# Tuning a minibinder against an EF-hand protein

The target is an EF-hand domain-containing protein from Actinomycetes, possibly one domain of it: MTTSVQLDRTQKRFDLWDINGDGQIDRSDWNAEAERILQAFGEAPGTPAAKQLLDAYLGMWAFFADKAGIDEHTGALTPEQFNHIAEEHILENGGAGFARVVTPTIQAIVELVDVDGDGQVNPAEFKSWLDAIGVRDVNPLEAFAQIDANGDGQLSVEELVQAVRAFHLGEIDVPLLGR

The starting design is a 74-residue minibinder: HESEEERRERNRRTARKMAYIGRRLIEFFERGGPRERAFSIRSARHLVAVAERQDNPLALAEALRALGYLLANQ

The site spans several target helices and loops. It offers nonpolar residues such as Phe41, Val115, Pro123 and Leu141, alongside polar and charged ones such as Ser128, Asp131 and Glu142. The binder meets it with helices 1 and 2.

All structures and binding effects here come from computation and would need confirming by experiment. Each variant makes a substitution in the binder and is compared with the current lead, initially the starting design.

## p.Phe39Ile

Binder Phe39, in helix 2, rests against target Pro123, Ala124 and Leu141. Does p.Phe39Ile compromise recognition of the target?

Prediction: Yes, recognition suffers. The variant has no reliably modelled binding position, so its contacts are unknown. Isoleucine is hydrophobic too, but its shorter, branched shape may cover this patch poorly.

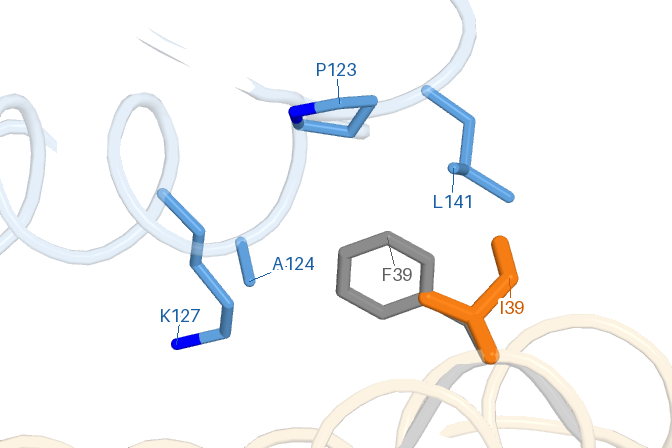
The p.Phe39Ile variant is laid onto the earlier pose near Pro123, Ala124, Lys127 and Leu141, with the old side chain gray, the new one orange and target residues blue. The close-ups each come from a single predicted structure, whose polar contacts are dashed; the text goes by what most predictions agree on, which may be fewer bonds.

## p.Phe39Leu

Leucine branches farther from the backbone than isoleucine. If it replaced Phe39 against target Pro123, Ala124 and Leu141, would the variant beat the current lead?

Prediction: Probably not; it would fall short. Again, no dependable placement emerges. Hydrophobicity alone seems insufficient here, and Phe39 stays.

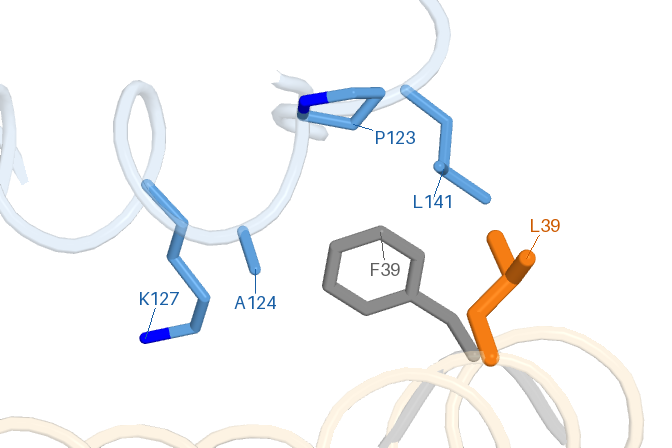
The p.Phe39Leu variant is laid onto the earlier pose beside target Pro123, Ala124, Lys127 and Leu141.

## p.Val50Ile

Binder Val50, in helix 2, touches target loop residues Val115 and Asp116. Could p.Val50Ile boost binding?

Prediction: No, binding likely stays level. Isoleucine meets the same partners, and binder Arg35 picks up target Leu141. The extra carbon apparently adds little, and valine is retained.

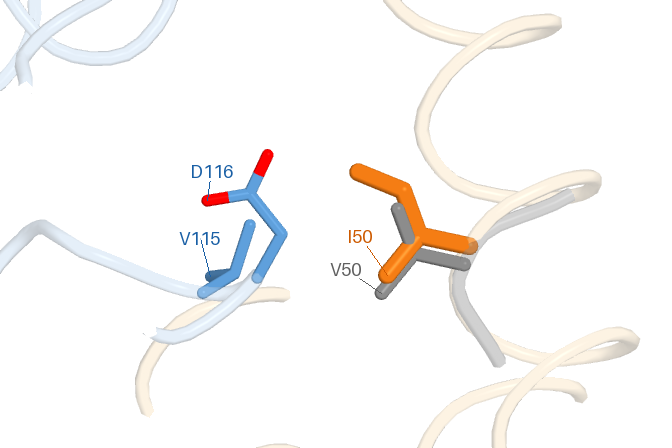
The p.Val50Ile substitution is shown with target Val115 and Asp116.

## p.Tyr20Phe

Binder Tyr20, in helix 1, lies against target Ala40, Phe41 and Ser128 and hydrogen-bonds to the Ala132 backbone. Does p.Tyr20Phe strengthen or weaken the complex?

Prediction: It does neither. Phenylalanine keeps Ala40 and Phe41 but loses Ser128 and the hydrogen bond, suggesting that the ring matters more than the hydroxyl. The current lead keeps tyrosine.

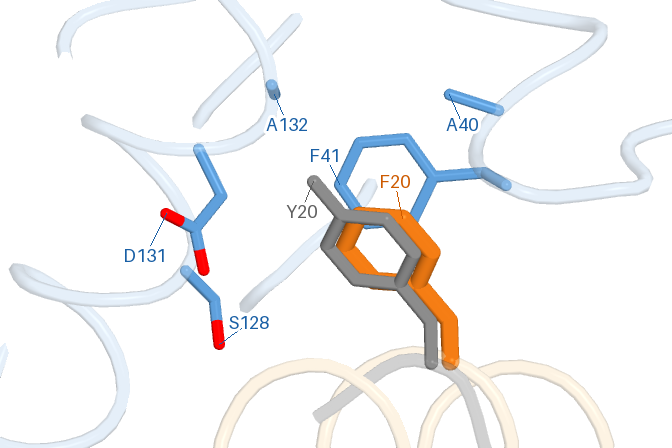
The p.Tyr20Phe substitution is shown among target Ala40, Phe41, Ser128, Asp131 and Ala132.

## p.Arg24Asn

Binder Arg24, in helix 1, leans on target Asp131, while its backbone hydrogen-bonds to target Lys127. Does p.Arg24Asn compromise recognition?

Prediction: No, recognition improves greatly. Asparagine preserves those contacts and adds hydrogen bonds to target Ser128 and Asp131, while binder Arg35 gains target Leu141. A compact amide probably fits this polar spot better than a long, flexible arginine. This variant becomes the current lead.

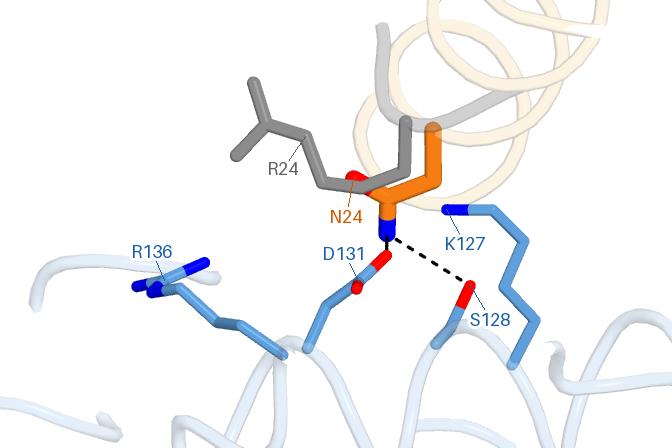
The p.Arg24Asn substitution is shown with target Lys127, Ser128, Asp131 and Arg136.

## p.Lys17Ser

Binder Lys17, in helix 1, hydrogen-bonds to the backbones of target Glu111 and Asp114 and lies across Leu112 and Val115. If p.Lys17Ser were built, would it outperform the current lead?

Prediction: Most likely yes, by a wide margin. Serine trades those contacts for a hydrogen bond to the target's Leu112 backbone. Binder Thr14 now reaches target Val115, and binder Arg23 bonds to the target's Ala40 backbone. The smaller side chain may let the helix settle more snugly. Ser17 joins Asn24 in the current lead.

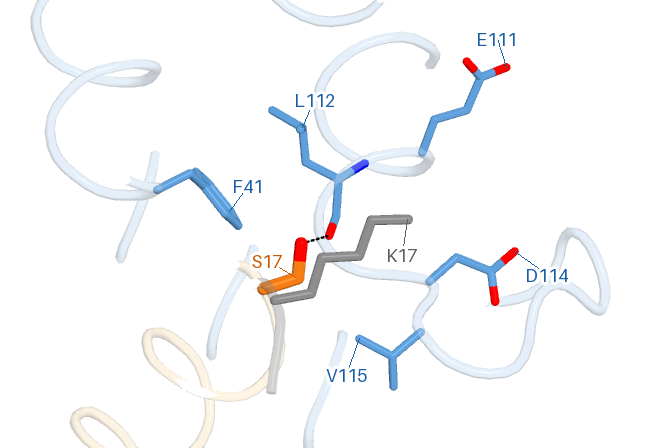
The p.Lys17Ser substitution is shown with target Phe41, Glu111, Leu112, Asp114 and Val115.

## p.Gln54Leu

Binder Gln54, in helix 2, hydrogen-bonds to the backbone of target Val115. Could p.Gln54Leu tighten binding?

Prediction: No, binding likely holds steady. Leucine only grazes Val115, which gains contact with binder Val50 and loses it with binder Thr14. The hydrogen bond looks dispensable, though Gln54 remains.

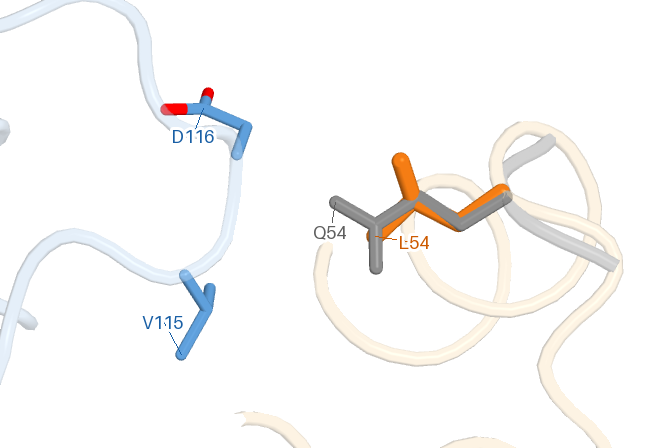
The p.Gln54Leu substitution is shown beside target Val115 and Asp116.

## p.His46Asn

Binder His46, in helix 2, only brushes target Asp116 and Asn122. Does p.His46Asn make the complex stronger or weaker?

Prediction: Neither. Asparagine makes just a glancing contact with Asn122. The position seems peripheral, and histidine stays.

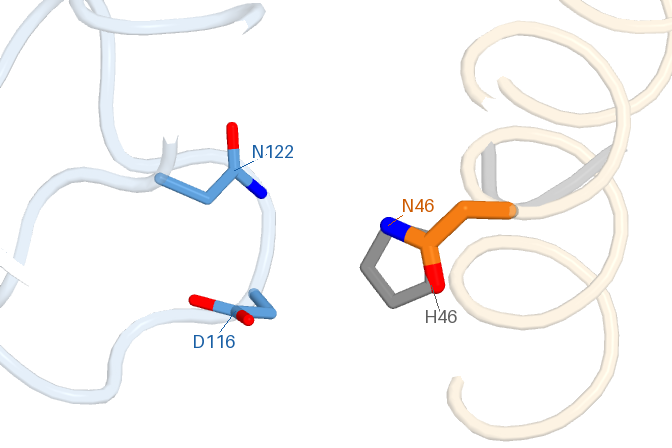
The p.His46Asn substitution is shown near target Asp116 and Asn122.

## p.Asn24Leu

Binder Asn24 hydrogen-bonds to target Ser128 and Asp131, and through its backbone to Lys127. Does p.Asn24Leu, similar in size but nonpolar, compromise recognition?

Prediction: Yes, severely. The variant cannot be placed on the target with confidence. Leucine's side chain makes no hydrogen bonds and plausibly leaves polar target groups without partners. Asn24 is kept.

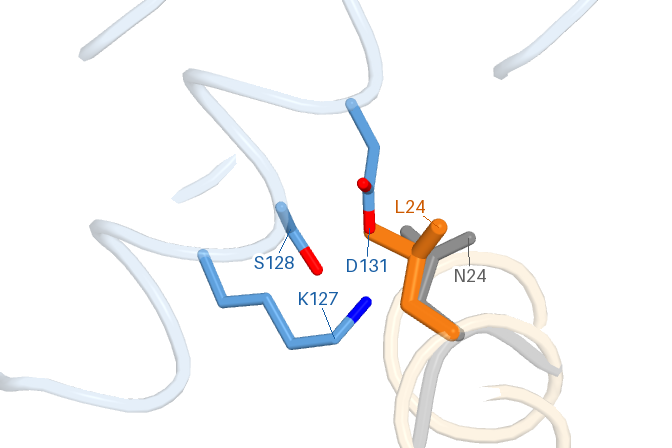
The p.Asn24Leu variant is laid onto the earlier pose beside target Lys127, Ser128 and Asp131.

## p.Gln54Pro

Proline can neither copy binder Gln54's hydrogen bond to target Val115 nor sit easily within a helix. Would p.Gln54Pro, if built, beat the current lead?

Prediction: Probably not; they would be even. Proline makes no consistent target contact, again suggesting that this position contributes little. Glutamine stays.

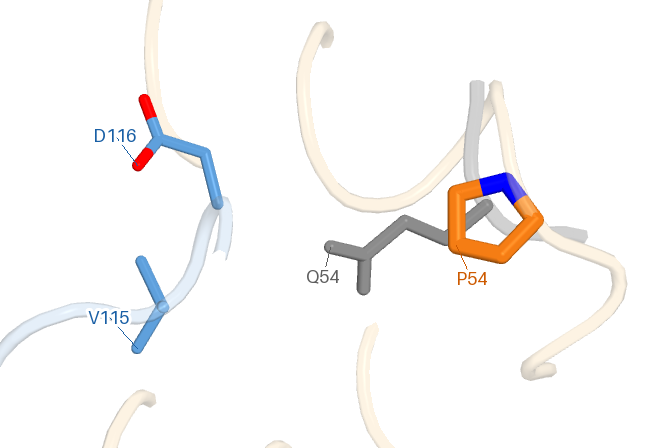
The p.Gln54Pro substitution is shown near target Val115 and Asp116.

## p.Leu25Gln

Binder Leu25, in helix 1, makes only faint contact with target Ala124. Could p.Leu25Gln boost binding?

Prediction: No, it likely reduces binding. Glutamine finds no lasting target partner. Binder Ser17 gains target Phe41, but binder Tyr20 and Asn24 lose target Ser128, and binder Phe28 loses target Leu141. Leucine may help hold its neighbors in position, and it is retained.

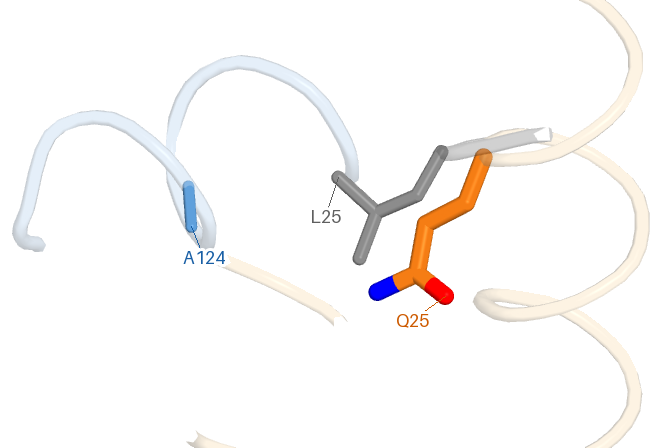
The p.Leu25Gln substitution is shown with target Ala124.

## p.Asn24Ile

Here a branched hydrocarbon replaces the binder amide that bonds to target Ser128 and Asp131. Does p.Asn24Ile strengthen or weaken the complex?

Prediction: It weakens it greatly. Isoleucine touches target Lys127 and Asp131 but forms no hydrogen bonds. Binder Tyr20 gains a bond to Asp131 and loses its packing against target Ala132, while binder Glu27 approaches the like-charged Asp131. Together with the arginine and leucine results, this suggests a preference for a short, polar side chain. Asn24 stays.

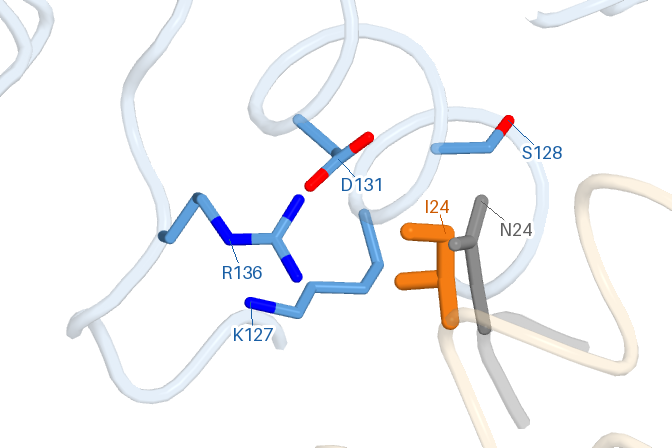
The p.Asn24Ile substitution is shown with target Lys127, Ser128, Asp131 and Arg136.

## p.Phe39Tyr

Tyrosine adds a hydroxyl to the binder ring that covers target Pro123, Ala124 and Leu141. Does p.Phe39Tyr compromise recognition?

Prediction: Yes, recognition declines. Yet tyrosine keeps that packing and adds hydrogen bonds to the Pro123 and Ala124 backbones. Binder Val50 gains target Val115, and binder Glu27 nears target Asp131. These contacts do not clearly explain the decline, though burying a hydroxyl may cost more than its bonds repay. Phe39 remains.

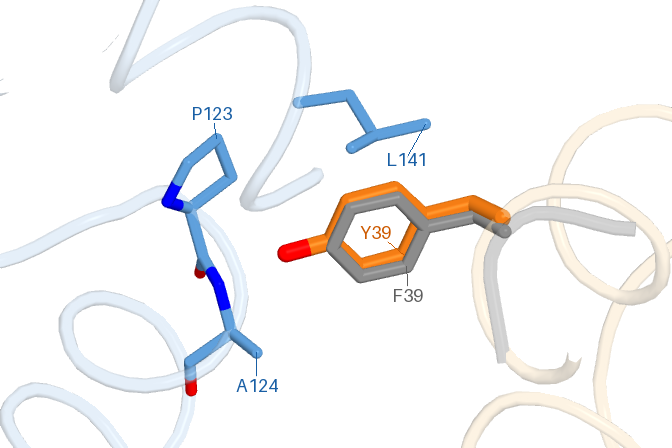
The p.Phe39Tyr substitution is shown against target Pro123, Ala124 and Leu141.

## p.Thr14Leu

Binder Thr14, in helix 1, nestles against target Val115. Would a p.Thr14Leu variant bind better than the current lead?

Prediction: Probably not; the two would be about equal. Leucine also meets Val115, so threonine may already supply enough nonpolar surface, and it stays. Binder Glu27 again nears target Asp131, so that proximity alone need not be costly.

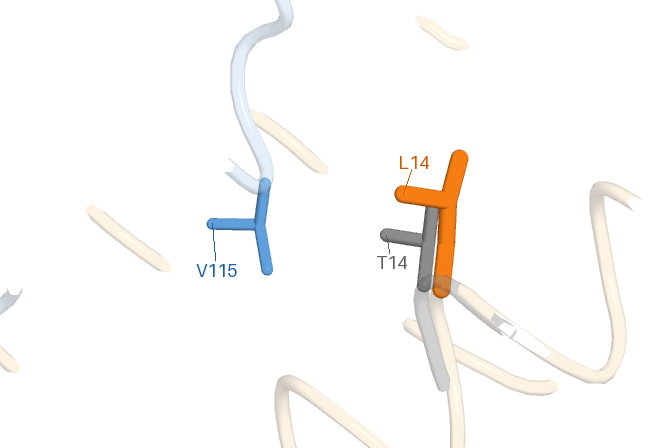
The p.Thr14Leu substitution is shown beside target Val115.

## p.Ile21Val

Binder Ile21, in helix 1, sits against target Val113 and Val115. Could p.Ile21Val improve binding?

Prediction: No, binding is likely unchanged. Valine only skims target Val113, Val115, Ala124 and Ser128. Binder Asn24 loses its hydrogen bonds to Ser128 and Asp131, instead bonding to target Lys127 and resting on Ser128, while binder Glu27 nears Asp131. Asparagine's advantage may therefore lie in its size and polarity more than in particular bonds. Ile21 is kept.

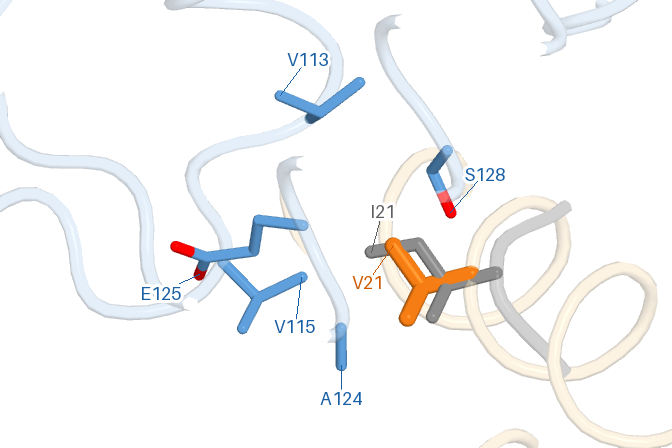
The p.Ile21Val substitution is shown among target Val113, Val115, Ala124, Glu125 and Ser128.

## The best design

The best design is p.Lys17Ser + p.Arg24Asn, predicted to bind far better than the start, with a confidently modelled interface: HESEEERRERNRRTARSMAYIGRNLIEFFERGGPRERAFSIRSARHLVAVAERQDNPLALAEALRALGYLLANQ

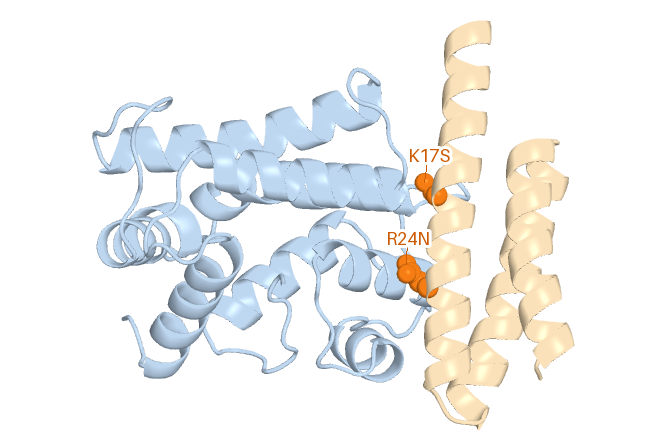
The final complex is shown with the target pale blue, the binder pale orange and the side chains that differ from the start as orange spheres.

## What this target wants

On binder helix 1, the predictions favor short, polar side chains at two positions: serine at 17, facing the target's Leu112 backbone, and asparagine at 24, beside target Lys127, Ser128 and Asp131. Between them, either tyrosine or phenylalanine at 20 covers target Ala40 and Phe41. Leucine at 25 appears to support the interface indirectly.

On helix 2, they favor phenylalanine at 39, over target Pro123, Ala124 and Leu141. Binder positions 14, 21, 46, 50 and 54 tolerate the substitutions tried. The modelled interface also includes untested contacts, among them binder Met18 on target Val115, binder Phe28 on target Pro140 and Leu141, and salt bridges from binder Arg16 and Arg35 to target Glu43 and Glu142, respectively.

The predictions argue against long, basic side chains at binder positions 17 and 24, branched hydrophobic ones at 24 and 39, tyrosine at 39 and glutamine at 25.